Substitutions in an antibody Fv directed against a VOC family protein

The target is a VOC family protein from Bacteroidota, or possibly one domain of it.

Target sequence: MSTRLLPTLSVRRGKEAVDFYKKAFNAFEIMMVADPEGNIVAELAIDEVHFIVADEAPDYGNYSPESLSGTTIRMGLEVDDPDGVAAQAVASGAQEVYPVADQSYGYRLGCIEDPFGHRWEIFKKLQ

Starting Fv, with each chain numbered sequentially: VH: EVQLVQSGAEVKKPGASVKVSCKASGYDIDDYLIYWVRQAPGQGLEWIGEIDTFWDYTNFNEKFKSRATLTVDTSTSTAYLELSSLRSEDTAVYYCARKGPRMYWGQGTLVTVSS VL: DIQMTQSPSSLSASVGDRVTITCKASQNIDFYLAWFQQKPGKAPKGLIYSAKNLFSGVPSRFSGSGSGTDFTLTISSLQPEDFATYYCQQTYDDTYTFGQGTKVEIK

The two are predicted to dock like this:
Amino acid sequence: MSTRLLPTLSVRRGKEAVDFYKKAFNAFEIMMVADPEGNIVAELAIDEVHFIVADEAPDYGNYSPESLSGTTIRMGLEVDDPDGVAAQAVASGAQEVYPVADQSYGYRLGCIEDPFGHRWEIFKKLQ
Amino acid sequence: EVQLVQSGAEVKKPGASVKVSCKASGYDIDDYLIYWVRQAPGQGLEWIGEIDTFWDYTNFNEKFKSRATLTVDTSTSTAYLELSSLRSEDTAVYYCARKGPRMYWGQGTLVTVSS
Amino acid sequence: DIQMTQSPSSLSASVGDRVTITCKASQNIDFYLAWFQQKPGKAPKGLIYSAKNLFSGVPSRFSGSGSGTDFTLTISSLQPEDFATYYCQQTYDDTYTFGQGTKVEIK
Repeated sequence: MSTRLLPTLSVRRGKEAVDFYKKAFNAFEIMMVADPEGNIVAELAIDEVHFIVADEAPDYGNYSPESLSGTTIRMGLEVDDPDGVAAQAVASGAQEVYPVADQSYGYRLGCIEDPFGHRWEIFKKLQ
Repeated sequence: EVQLVQSGAEVKKPGASVKVSCKASGYDIDDYLIYWVRQAPGQGLEWIGEIDTFWDYTNFNEKFKSRATLTVDTSTSTAYLELSSLRSEDTAVYYCARKGPRMYWGQGTLVTVSS
Repeated sequence: DIQMTQSPSSLSASVGDRVTITCKASQNIDFYLAWFQQKPGKAPKGLIYSAKNLFSGVPSRFSGSGSGTDFTLTISSLQPEDFATYYCQQTYDDTYTFGQGTKVEIK
């Protein structure tokens, strides 16, 4: 077994967030469980890249961007078509933070903010 | 390469139990959920249940919940479906699959229940 | 249980034809719909998840559409290897109900 990184994105409205990532990024739902109150934990895959979405748990120190009025990380998503992926995310309810464009540091890159406050840099390398 | 290899065909009498194995190779069995379906002769597909050992999670079709057990032995990378109190209508080919953006399927295990 | 009804039960088609299969759910299942292909004596193969997303490795001649209760699988140009039975499956709730299947046969 090799080391893998499996980020957990804390959100409010976990079920809605899962639905958004499925629509916005064509994420595949590997697994989802809910407690009796409807709080969820889900593992999703965009192609072979896995991440977790979970309803925030402030009592355990796990806060969403909506609770913090900001985020500490941003998710970099390297794709073949950053223009198309960003457009699909916006059509699914994300807001454009800045448009996909060629950047001086050698990427075609843009940024969207999802409805749950997480930010996604969507990019490819320039040749 | 990812492969799922199932145990061989079984013949059982009504009231008995059967345990079908599904050995995974080419990936860590903890990384994906195992999905079980069956197909009676000449019939469509029927979902039985699913198991994920990483999340300690199982879920069953209500039809099978009282008779079916899903387990995974991570040391042997093998998933198991056990079905008890067999009836003739349980005669079917049983399939395991790895649930994911690319699905891999076992070859199927014929279970025949006859008196 | 959410019932899934496919139409037609069977159809005959020629190589190169555009083939359309429909699946109707007994209640709103949003976009939680998968499509599978199965050849005789073989395991099923995943084609479509979440109504329109291709599983990895599936040819682009397959496409899915629909939401709510009405869903469609389309094969844009039927190939010899596409003669098979096709099943839809709702993935909305934990009963994971399959449709009864649609057999696509050589004309």

The structures and binding effects described here are all computational predictions, not measurements.

1. The first mutant is heavy D31→N + heavy K99→L. In the starting design, which serves as the initial template, D31 of CDR-H1 forms a salt bridge with target R4, and K99 of CDR-H3 lies against target F28. Predicted binding falls relative to the template. N31 still touches R4 but offers only a neutral hydrogen bond, while L99 keeps the contact with F28. Loss of the charge pair is a plausible cause, although the effects of the two substitutions cannot be separated.

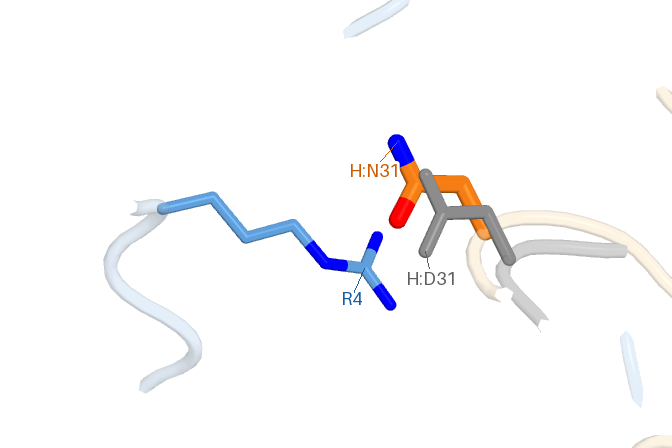
Heavy D31→N beside target R4, with the old side chain in gray, the new one in orange and the target in blue. Dashes in these pictures mark polar contacts in a single prediction; the text goes by what most predictions agree on, which may be fewer bonds.

2. Heavy P101→L replaces a CDR-H3 proline that rests against target F28, A45 and D47. Once it is introduced, the Fv is predicted to become a weaker binder. Leucine reaches the same residues, and light K52 gains a hydrogen bond to target N26. However, heavy Y32 loses its hydrogen bond to target E48, and heavy W55 no longer nestles against target E43. The larger side chain may fit poorly here and displace its neighbours.

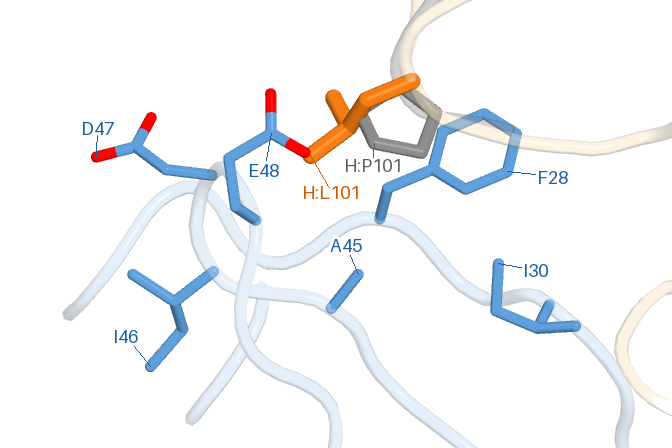
Heavy P101→L among target F28, I30, A45, D47 and E48.

3. Heavy D31→V + light Y49→E alters both chains. D31 is the salt-bridge partner of target R4, while the framework residue Y49 hydrogen-bonds to the backbone of target N26 and leans on target F28. The predicted effect on binding is negative. V31 and E49 remain in contact with R4 and F28 respectively, but the salt bridge and the backbone hydrogen bond are gone. Either loss could be responsible, as could placing a carboxylate against a hydrophobic ring.

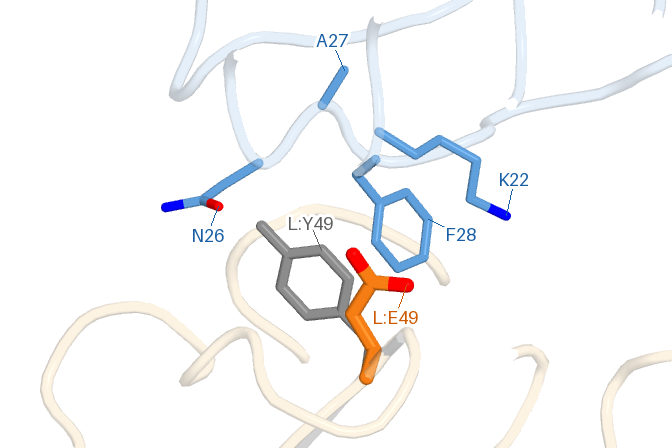
Light Y49→E near target K22, N26, A27 and F28.

4. Light T91→D + light T95→P changes two CDR-L3 threonines, neither of which is in sustained contact with the target. Under this pair, computed affinity moves upward, and the mutant becomes the template. The new residues make no lasting contact either, so the interface does not explain the gain. Proline restricts the backbone and might help to hold the loop in a useful shape, but this is conjecture, and neither substitution is tested alone.

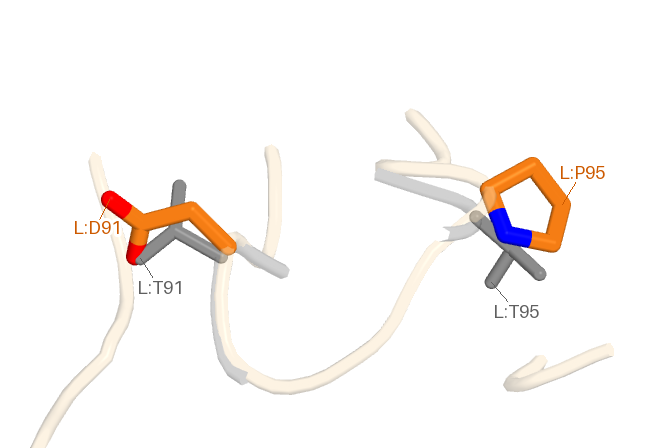
Light T91→D + light T95→P, with no target residue close enough to be drawn.

5. In heavy G100→S + light D91→N, the glycine only grazes target F28 and I30, and the recently acquired aspartate has no stable target partner. Introduced into the template, the pair produces no clear change in predicted binding and is not retained. S100 is as marginal to the interface as glycine and N91 still lacks a partner, while heavy P101 loses contact with target A45 and D47. Unless opposing effects cancel, neither those proline contacts nor the charge at light 91 appears essential.

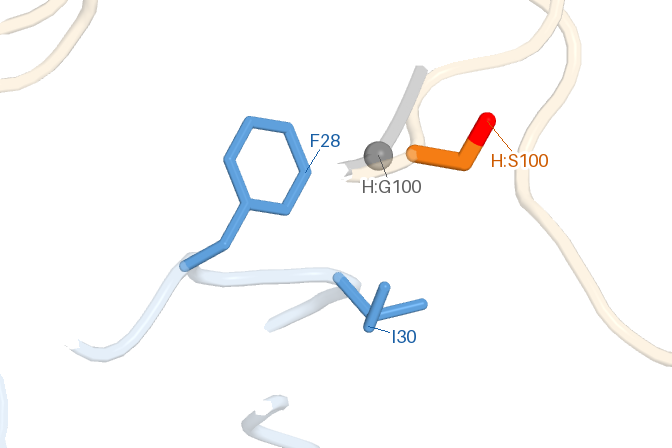
Heavy G100→S beside target F28 and I30.

6. Light F31→I removes a CDR-L1 ring that lies across D19, K22 and K23 on a target helix. In predicted binding, this mutant is impaired. Isoleucine merely brushes K22, and a new contact between heavy D52 and target M31 does not compensate. Although the helix is charged, its lysines have long aliphatic stems that a broad ring can cover. The shorter, branched isoleucine probably lacks the reach to do so.

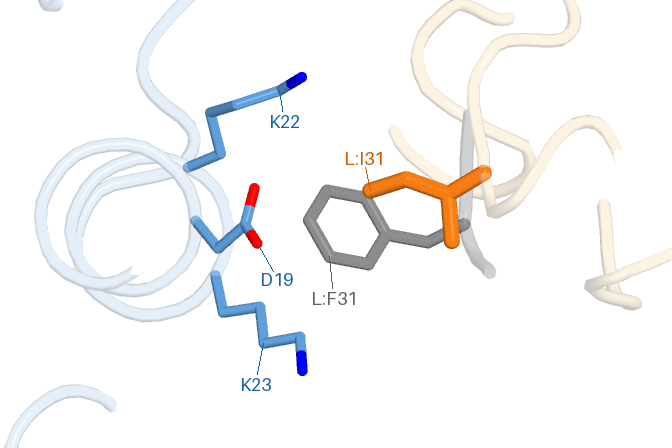
Light F31→I facing target D19, K22 and K23.

7. Heavy F54→R + heavy R102→K replaces a CDR-H2 phenylalanine that touches target L6 and a CDR-H3 arginine with no persistent target contact. Predicted binding stays about level, and the template is kept. R54 gives up L6 and forms a salt bridge with target E43, but it also comes close to the like charge of target R4. K102 finds no partner. The new attraction may be offset by the repulsion and the lost hydrophobic contact.

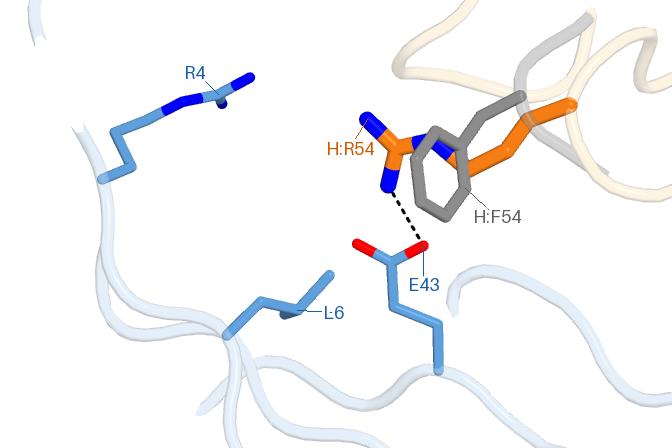
Heavy F54→R among target R4, L6 and E43.

8. The next mutant is heavy W55→Y + light N53→R. W55 of CDR-H2 covers the target strand residues M31, V41, E43 and I52 and hydrogen-bonds to E43, while N53 of CDR-L2 touches target N26. With both substitutions in place, the Fv is expected to bind less tightly. Y55 retains M31 and E43, including the hydrogen bond, but does not reach V41 or I52. Heavy F54 also loses target L6, and heavy D52 is no longer near E43. R53 keeps the N26 contact and adds hydrogen bonds to that residue and to the backbone of target K23. Reduced hydrophobic coverage by the smaller ring is a likely explanation, but the arginine may also carry a cost.

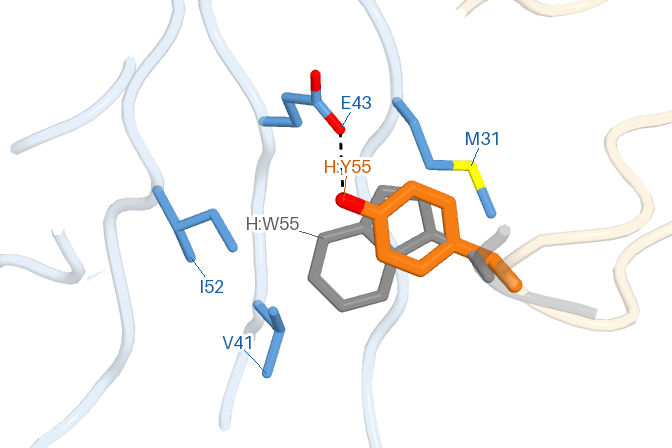
Heavy W55→Y over target M31, V41, E43 and I52.

9. Heavy P101→T returns to the proline that meets target F28, A45 and D47. The predicted effect on binding is roughly neutral, so proline stays. Threonine keeps F28 and D47, loses A45, and hydrogen-bonds to target E48 and the backbone of D47. Together with the leucine result, this suggests that the site does not require proline but prefers a compact residue. The polar bonds may just repay the lost contact and the cost of displacing water.

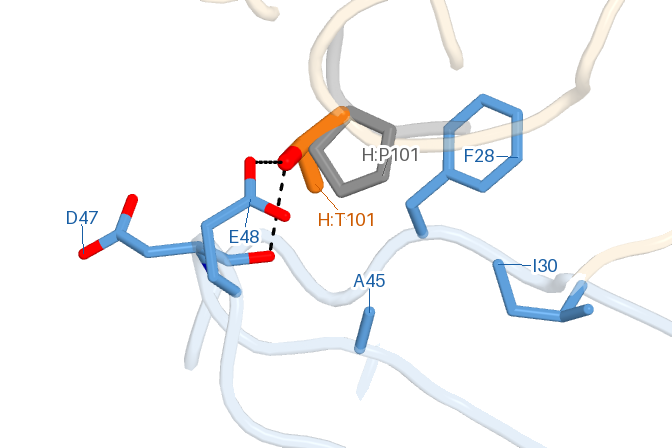
Heavy P101→T among target F28, I30, A45, D47 and E48.

10. Light D30→E lengthens a CDR-L1 acid that sits near the like charge of target D19. Computed affinity does not move appreciably, and the substitution is not carried forward. Glutamate reaches target K15 to form a salt bridge but remains close to D19. A salt bridge between flexible side chains may be worth little while the neighbouring repulsion persists.

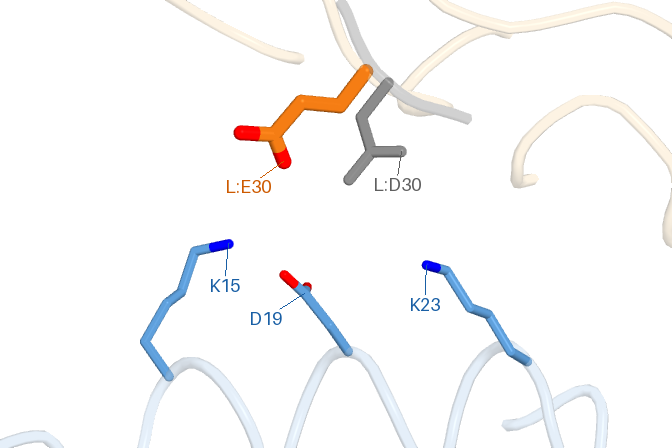
Light D30→E near target K15, D19 and K23.

11. Light N53→T changes the CDR-L2 residue that abuts N26 in a target loop. Made in the template, it produces a predicted gain in binding, and this mutant becomes the new template. Threonine touches N26 just as asparagine does, so the contacts offer no explanation. Its compact, branched side chain may fit more snugly or steady the local backbone.

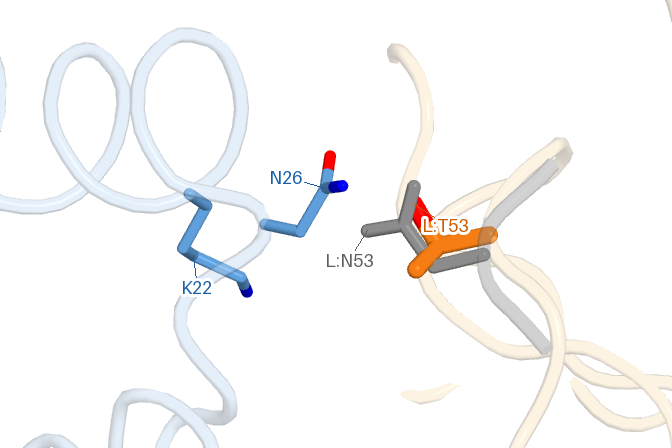
Light N53→T beside target K22 and N26.

12. Heavy D52→Y replaces a CDR-H2 aspartate that lies close to another carboxylate, target E43. Binding is predicted to improve, and the mutant is adopted as the template. Y52 settles against target I30, M31 and E43 and hydrogen-bonds to E43, while heavy Y32 gives up its contact with I30 and its hydrogen bond to target E48. Tyrosine probably suits this strand surface because it removes a repulsion, covers hydrophobic side chains with its ring and offers the acid a hydroxyl group.

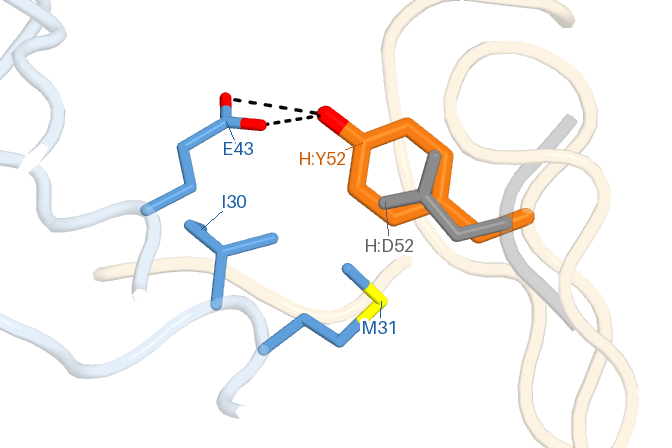
Heavy D52→Y against target I30, M31 and E43.

13. Light D94→N neutralizes a CDR-L3 residue that has no regular contact with the target. Predicted binding is essentially flat, and the template stands. N94 also lacks a partner, so the charge here probably matters little. Contacts that appear elsewhere, between heavy L33 and target I30 and between light Y32 and target D19, bring no evident benefit.

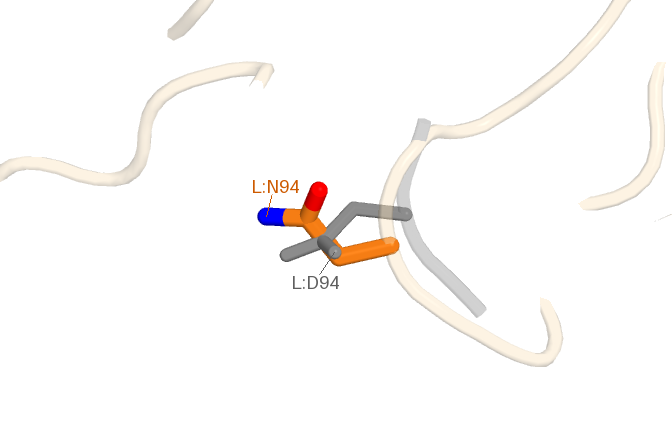
Light D94→N, with no target residue near enough to be shown.

14. Heavy F54→W + heavy Y57→L alters two CDR-H2 aromatics, of which F54 touches target L6 and Y57 spans target M31 and V33. With this pair, the Fv is predicted to be neither a tighter nor a weaker binder, and the template is kept. W54 has no stable target contact, L57 retains only M31, and light Y32 gains side-chain contact with target D19. As in the F54→R mutant, L6 is lost without an evident penalty, which suggests that it, and perhaps V33, is peripheral.

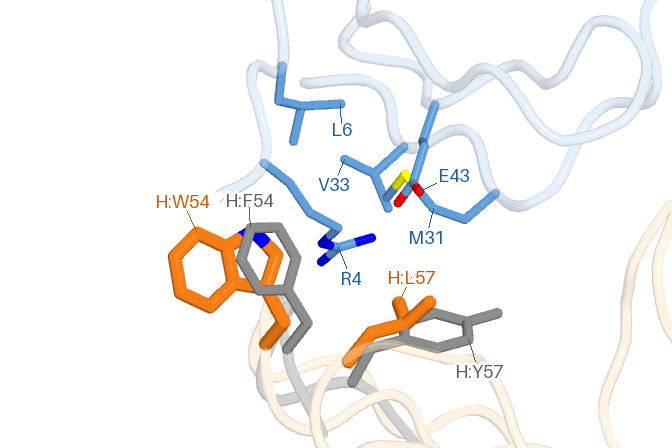
Heavy F54→W + heavy Y57→L near target R4, L6, M31, V33 and E43.

The best design overall is mutant 12, which carries heavy D52→Y + light N53→T + light T91→D + light T95→P. It is predicted to bind far better than the starting Fv, and its interface is modelled with confidence.

Final sequence: VH: EVQLVQSGAEVKKPGASVKVSCKASGYDIDDYLIYWVRQAPGQGLEWIGEIYTFWDYTNFNEKFKSRATLTVDTSTSTAYLELSSLRSEDTAVYYCARKGPRMYWGQGTLVTVSS VL: DIQMTQSPSSLSASVGDRVTITCKASQNIDFYLAWFQQKPGKAPKGLIYSAKTLFSGVPSRFSGSGSGTDFTLTISSLQPEDFATYYCQQDYDDPYTFGQGTKVEIK

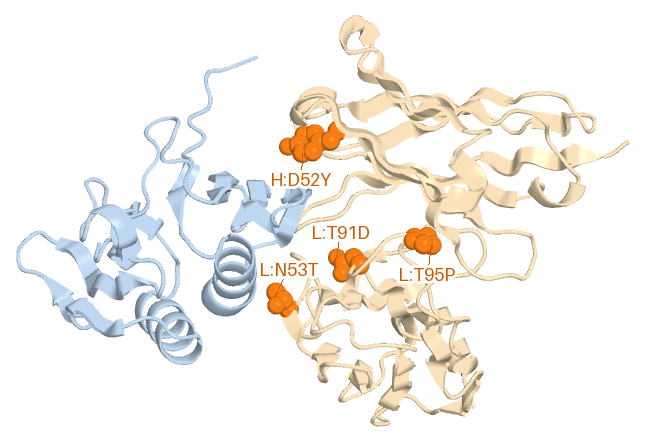
The final complex, with the target in pale blue, the Fv in pale orange and the side chains that differ from the start as orange spheres.

The predictions favor large aromatic side chains that can also donate hydrogen bonds over the target strands at I30, M31, V41, E43 and I52. Tyrosine at heavy 52 meets this need and, on less direct evidence, so does tryptophan at heavy 55. They also favor a broad ring at light 31 against the target helix, threonine at light 53 beside target N26, and a compact proline or threonine at heavy 101 by target F28. Mutants with paired substitutions support keeping an acid at heavy 31 for target R4 and tyrosine at light 49 for target N26 and F28. Light D91 and P95 are favored as a pair, for reasons the contacts do not reveal.

The predictions argue against an acid facing target E43, a bulky aliphatic residue at heavy 101, and smaller replacements for the rings at light 31 and probably heavy 55. Added salt bridges bring no predicted gain in the mutants where a like charge also lies nearby.